Shaping a nanobody against a Chloroflexota acetyltransferase

A protein surface that mixes charged and hydrophobic side chains poses a double problem: a binder must cover the nonpolar groups while compensating the polar ones for the water they lose. The site considered here, a helix and nearby loops of ribosomal protein S18-alanine N-acetyltransferase from Chloroflexota, was such a surface. All structures and effects on binding were computed from a model's assessment of the interface, not measured.

Target: MGDLTLRHMRGADVTSVIEIDRLSFDPSWPASSYYFEVNKSTCSHMVVLEQGEPNGLSASRWWANLRGRQATEIIGYGGLWCIQEEAHISTIAMHPDQRGHGYGELMLVAMLSRAVRLQAQYCVLEVRVSNTVAQALYEKYHFTVRGVKKKYYQNKEDAYDMRLEFNEDVAAYLHEQYDLLCVRLDFTDHYSTTPHPRLG

Starting nanobody: QVQLVESGGGLVQAGGSLRLSCAASGSISSFRAMGWYRQAPGKERELVAAILMRTGKTYYADSVKGRFTISRDNAKNTVYLQMNSLKPEDTAVYYCAANGYSGPRNYWGQGTQVTVSS

The predicted pose of the binder on its target:
């Protein structure tokens, strides 16, 4: 397994991000929407999960750097919007080949931890009623269904509107789960507590 | 520069028990968490058990719940894995790992072989 890094999304990442978007969503967001979230938004805290080459490839990485090849790969991304007391998980997506490793959970915990750091009081998200895997993950993290948005998605599927109140117990739970993920996934975190390049 | 040294591996009959030890060169109370991984031939490393140093809370993979127990001795800077009711599928190299608050990555031991014969 290569080195894992969580970090703030950059404009240079957008090409890789839209490839994952197209594999994950129909319709996909245009590149201009991602550029807006990264470069212009006053509330967006976009995250990427980056994987390096496996151990023992130092010489190959050195040669790749000489040729200008990227030594790392974006394998997932997420979107967090924070406006005053409200956090909103706008998206979480993993490259399909990277499922089953807990990386979606990692990005969720990172975004929720950041929302707490930014003093959000609650977090909201929408999830397809058919997406029971994502619903189970959100319920593990104390999200509850607060309503149904009828025909919310382009295919007219309903969405559950889910909400998490940030209180002392939830913050402690997030801290425990983050600590477990640190040992379980062995990653570097340049996102959860790292100031945003534009927003601080 | 933390060093982790595993011991206690070996050959054991199915249904038997082993206790693994992981001695740290520094204070284990300063880590975020410590844990045991295993890797069987041709498989990825998997987390088997972990202990959170701040609270003492433990985690176990479903495949080992009720059979394995992680524990610590802060005075000896050592974490243990008691493995009971061992099965042939528990055969693997077992690695100790420690995650620090200021470090970006796990510290790893060199591993100890556990072989469970049927």
């Amino acid at each position: 397994m290569g080195d894992l890094t969580l970090r703030h999304m950059r404009g240079a990442d957008v090409t890789s991000v839209i490839e994952i978007d197209r594999l994950s969503f129909d319709p996909s967001w245009p590149a201009s929407s991602y550029y807006f979230e990264v470069n212009k938004s006053t509330c967006s805290h976009m995250v990427v999960l980056e994987q390096g080459e496996p151990n023992g490839l130092s010489a190959s990485r050195w040669w790749a750097n000489l040729r200008g090849r990227q030594a790392t790969e974006i394998i997932g991304y997420g979107g967090l919007w924070c406006i005053q007391e409200e956090a909103h998980i706008s998206t979480i997506a993993m490259h399909p080949d990277q499922r089953g490793h807990g990386y979606g959970e990692l990005m969720l915990v990172a975004m929720l931890s950041r929302a707490v750091r930014l003093q959000a009081q609650y977090c909201v998200l929408e999830v397809r009623v058919s997406n029971t895997v994502a619903q189970a993950l959100y319920e593990k993290y104390h999200f509850t269904v607060r309503g149904v948005k009828k025909k919310y998605y382009q295919n007219k599927e309903d969405a559950y509107d889910m909400r998490l109140e940030f209180n002392e117990d939830v913050a402690a739970y997030l801290h425990e789960q983050y600590d477990l993920l640190c040992v379980r996934l062995d990653f570097t975190d340049h996102y959860s507590t790292t100031p945003h390049p534009r927003l601080g | 520069q933390v060093q982790l040294v595993e011991s206690g591996g070996g050959l054991v009959q199915a249904g038997g028990s082993l206790r693994l030890s992981c001695a740290a060169s520094g204070s284990i109370s300063s880590f975020r968490a410590m844990g045991w991984y295993r890797q069987a031939p041709g498989k990825e490393r998997e987390l088997v058990a972990a202990i959170l140093m701040r609270t003492g809370k433990t985690y176990y993979a479903d495949s080992v719940k009720g059979r394995f127990t992680i524990s610590r001795d802060n005075a000896k800077n050592t974490v243990y894995l008691q493995m009971n009711s061992l099965k042939p599928e528990d055969t693997a190299v077992y690695y100790c790992a420690a995650n620090g608050y200021s470090g970006p990555r796990n510290y790893w031991g060199q591993g100890t072989q556990v072989t469970v014969s049927s």

Residues were numbered sequentially along each chain, not by an antibody scheme. Each variant was made from the best design so far, called the reference, and compared with it.

The first variant carried Asn106→Tyr in the binder's CDR3 loop. The starting design could not be placed reliably on the target, so the asparagine had no assignable partners. The variant showed a loss of predicted affinity and was dropped. Its placement was also uncertain, leaving no structural explanation.

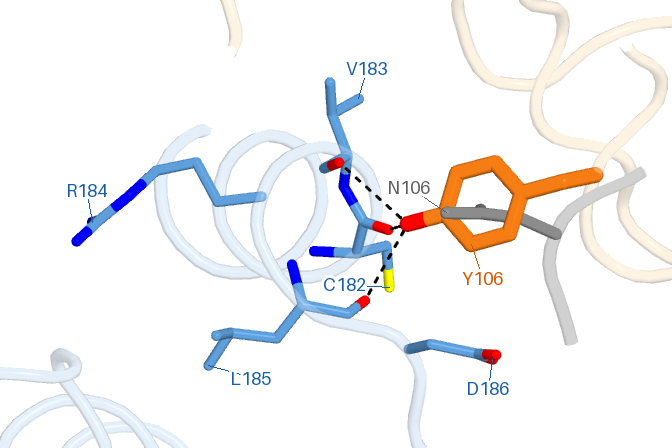
Asn106→Tyr, with the old side chain gray, the new one orange, and target residues Cys182 through Asp186 blue. The close-ups each come from a single predicted structure, whose polar contacts are dashed; some don't hold up in repeat predictions, and the text doesn't count them.

Met53→Phe/Thr55→Ala changed two CDR2 residues whose partners were likewise unknown. With both in place, the binder was predicted to outperform the reference, and replaced it. A defined pose emerged, with Ala55 against target Glu176 and Phe53 making no consistent contact. Neither mutation could be credited alone.

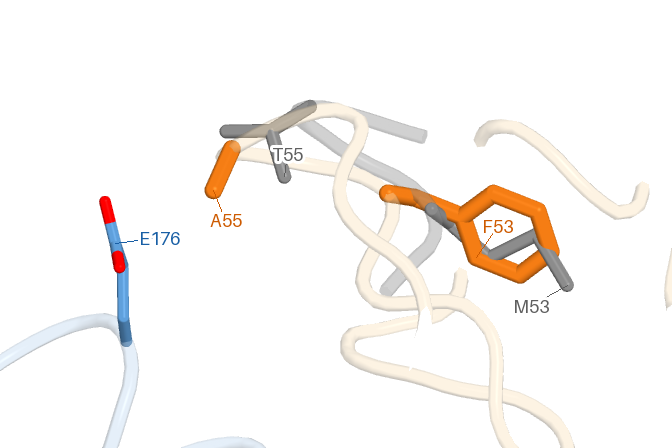
Met53→Phe/Thr55→Ala, with target Glu176.

Arg32→Met altered a CDR1 residue that lay against target Asp179 and Cys182 and formed a salt bridge with the aspartate. The model expected greatly diminished binding, and arginine stayed. The variant had no reliable pose, suggesting that a long but uncharged side chain could not anchor this loop.

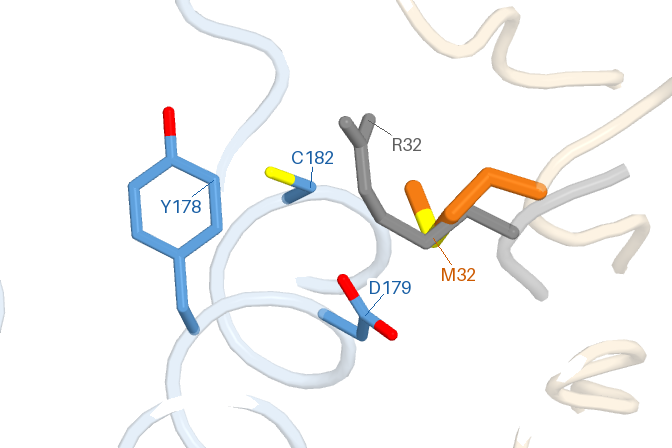
Arg32→Met, with target Tyr178, Asp179 and Cys182.

Pro104→Thr replaced a CDR3 proline resting on target Thr188. This variant gained predicted affinity and became the reference. The contacts did not explain why: threonine only grazed target Phe187, while binder Asn99 lost a hydrogen bond to the backbone of target Cys182, and binder Asn106 its packing against target Val183.

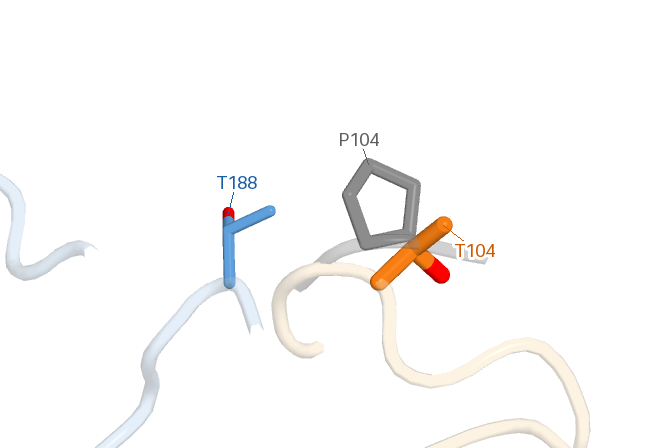
Pro104→Thr, with target Thr188.

Lys57→Arg exchanged a CDR2 residue that packed and formed a salt bridge with target Glu176. The variant roughly matched the reference in predicted binding, so lysine remained. Arginine made the same contacts, and either positive group apparently served.

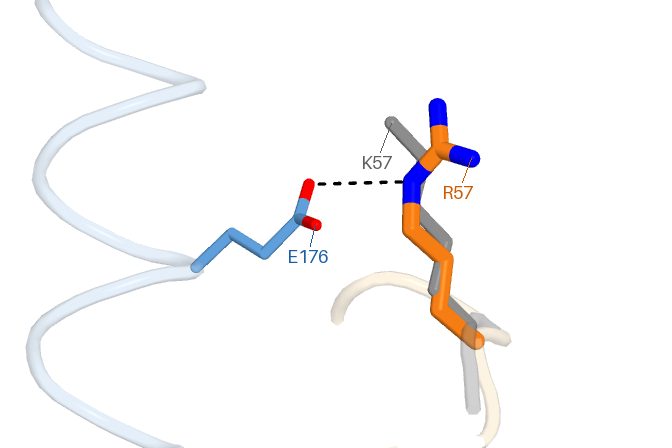
Lys57→Arg, with target Glu176.

Ala97→Trp enlarged a residue at the base of CDR3 that lightly touched target Val183. Expected binding was sharply diminished, and the mutation was discarded. No dependable pose remained, perhaps because the bulky indole could not fit beside the target helix.

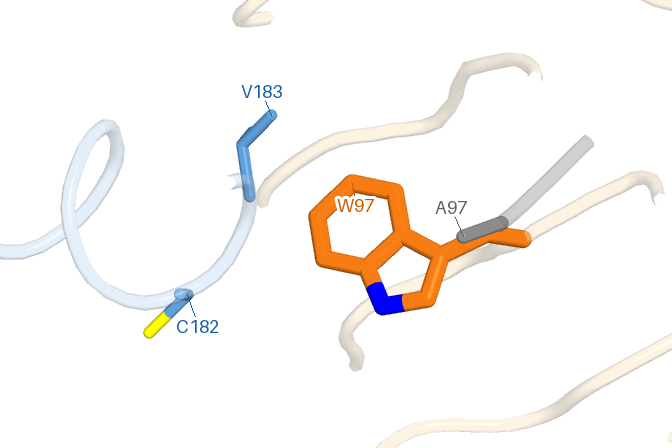
Ala97→Trp, with target Cys182 and Val183.

Ala97→Gly/Asn106→Glu changed that same alanine along with an asparagine that hydrogen-bonded to the backbone of target Val183 and, through its own backbone, to target Asp186. Predicted affinity fell, and the reference stood. Neither new residue held a steady contact, and the pose shifted. Binder Leu47 and Ala50 met target Val183 in place of binder Ala33, while binder Tyr37 lost its hydrogen bond to the backbone of target Arg184. Repulsion between glutamate and target Asp186, or added flexibility from glycine, could have contributed.

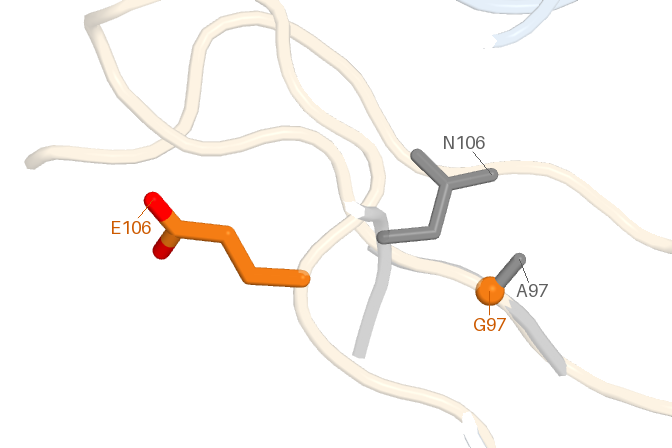
Ala97→Gly/Asn106→Glu, with the old binder laid onto the new pose and no target residue close enough to draw.

Arg32→Lys offered a different positive group at the position contacting target Asp179 and Cys182. The binder was predicted to underperform the reference and was set aside. Lysine only brushed Asp179, although the backbone of binder Gly103 gained a hydrogen bond to target Tyr178. Charge alone seemed insufficient without arginine's reach and broad guanidinium group.

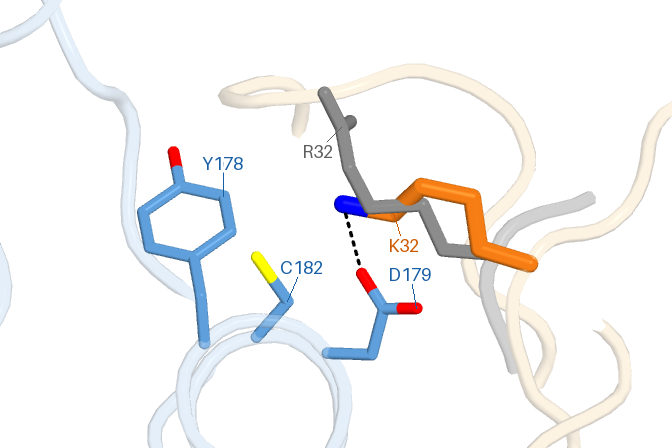
Arg32→Lys, with target Tyr178, Asp179 and Cys182.

Arg32→Phe/Asn106→Gln changed both the partner of target Asp179 and the residue bonded to target Val183 and Asp186. The model expected much weaker binding, and neither mutation was kept. Glutamine preserved the asparagine's contacts, and phenylalanine packed where arginine had, but without a salt bridge. Binder Tyr37 also lost its hold on target Arg184. The missing ion pair fitted all three substitutions of Arg32, though this variant did not isolate it.

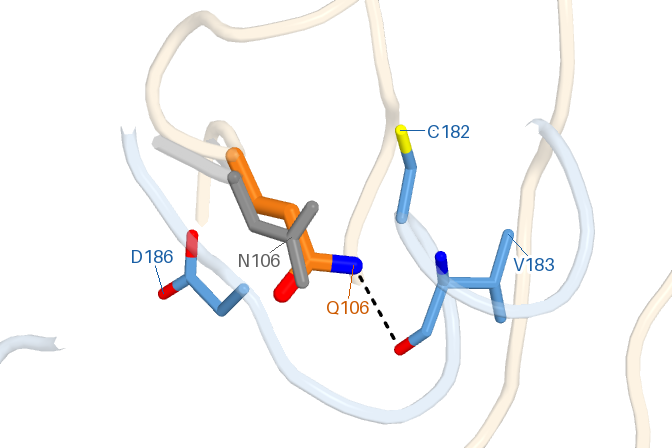
Asn106→Gln, with target Cys182, Val183 and Asp186.

Tyr59→Trp enlarged a CDR2 aromatic residue lying against target Leu180. With tryptophan in place, the binder outperformed the reference in the model and was carried forward. The partner was unchanged, but the larger ring may have covered the leucine more fully.

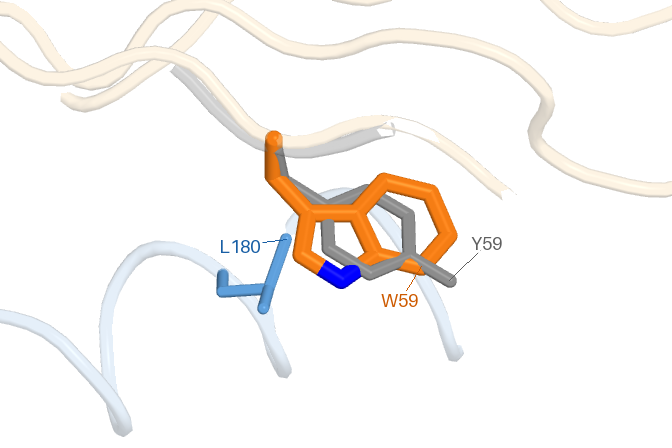
Tyr59→Trp, with target Leu180.

Arg54→Leu replaced a CDR2 residue that also formed a salt bridge with target Asp179. Expected binding was diminished, so arginine was retained. Leucine packed against target His175, which apparently did not repay the lost charge pairing.

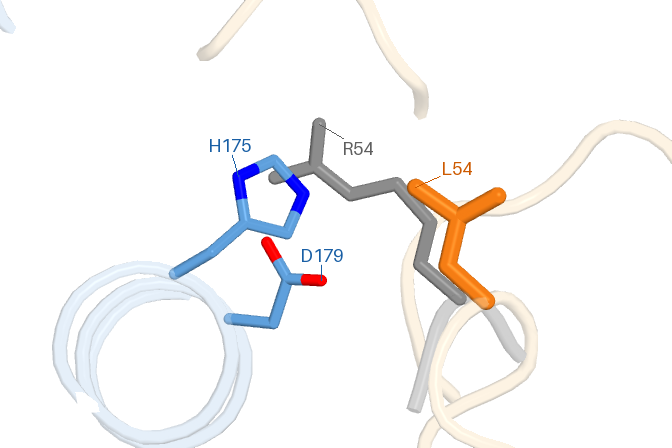
Arg54→Leu, with target His175 and Asp179.

Phe53→Ile/Trp59→Tyr changed a residue with no steady target partner and restored tyrosine beside target Leu180. The variant showed a large loss of predicted affinity and was rejected. Tyr59 still met the leucine and Ile53 had no steady contact, but binder Arg54 lost its salt bridge to target Asp179, and binder Ala55 left target Glu176. Tyrosine had already proved less favored; Phe53 may additionally have supported the shape of CDR2.

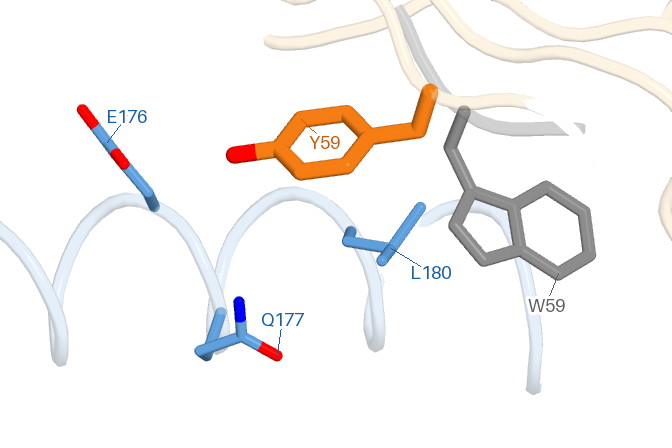
Trp59→Tyr, with target Glu176, Gln177 and Leu180.

Gly103→Asn added a side chain where the CDR3 backbone hydrogen-bonded to that of target Asp189. This binder was predicted to outperform the reference and succeeded it. Asn103 made no lasting target contact, but binder Arg54 now touched target His175, and binder Asn99 and Thr104 engaged target Cys182. Packing against target Tyr178 by binder Arg32, and against target Asp3 by binder Arg105, was lost. The benefit was probably indirect, through a resettling of the loop.

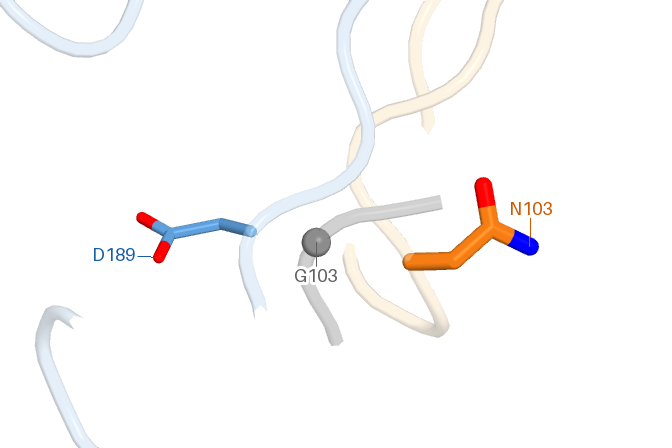
Gly103→Asn, with target Asp189.

Arg105→Tyr replaced a CDR3 residue that formed salt bridges with target Asp3 and Asp186 and lay along target Asp186, Phe187 and Thr188. The model expected greatly diminished binding, and arginine stayed. Tyrosine merely skimmed that stretch, and binder Asn99 lost its packing against target Val183. A neutral ring presumably could not satisfy the two carboxylates.

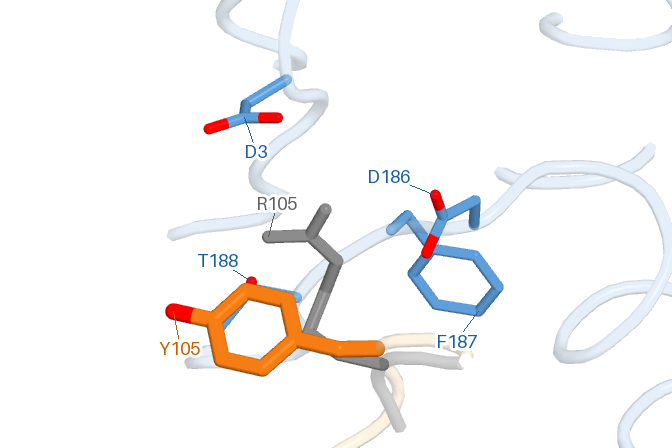
Arg105→Tyr, with target Asp3, Asp186, Phe187 and Thr188.

Thr104→Pro restored the original residue where threonine by now packed against target Tyr178 and Cys182 and hydrogen-bonded to the backbone of target Phe187 and Asp189. Predicted affinity fell steeply, and threonine was kept. Proline scarcely reached Phe187, and binder Arg105 lost contact with target Thr188. Proline has neither a hydroxyl nor a backbone NH, and its ring restricts the loop, which may explain why threonine was favored in both comparisons.

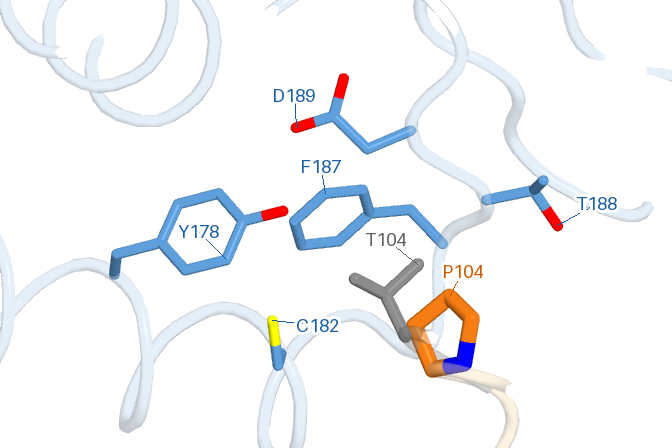
Thr104→Pro, with target Tyr178, Cys182, Phe187, Thr188 and Asp189.

The best design therefore carried Met53→Phe/Thr55→Ala/Tyr59→Trp/Gly103→Asn/Pro104→Thr. Its predicted binding was far better than that of the starting nanobody, and its interface was modelled with confidence.

Final nanobody: QVQLVESGGGLVQAGGSLRLSCAASGSISSFRAMGWYRQAPGKERELVAAILFRAGKTWYADSVKGRFTISRDNAKNTVYLQMNSLKPEDTAVYYCAANGYSNTRNYWGQGTQVTVSS

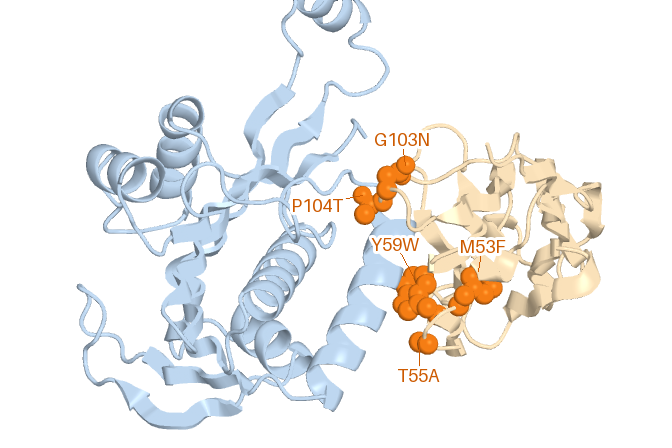
The final complex, with the target pale blue, the binder pale orange, and side chains that differ from the start as orange spheres.

Overall, the predictions favored a binder that met the target's carboxylates with positive charge: Arg32 and Arg54 at target Asp179, Arg105 at target Asp3 and Asp186, and lysine or arginine at position 57 facing target Glu176. On the helix's nonpolar face they favored binder Trp59, which joined Leu52 over target Leu180, while binder Ala33 and Tyr37 covered target Val183. Polar groups on binder Tyr37, Asn99, Thr104 and Asn106 supplied hydrogen bonds to the target backbone. Binder Asn103, and possibly Phe53, seemed to help by shaping their loops. The predictions disfavored neutral replacements for the three interface arginines, even lysine at binder position 32, tryptophan at 97 and proline at 104, and no variant that replaced Asn106 came out ahead.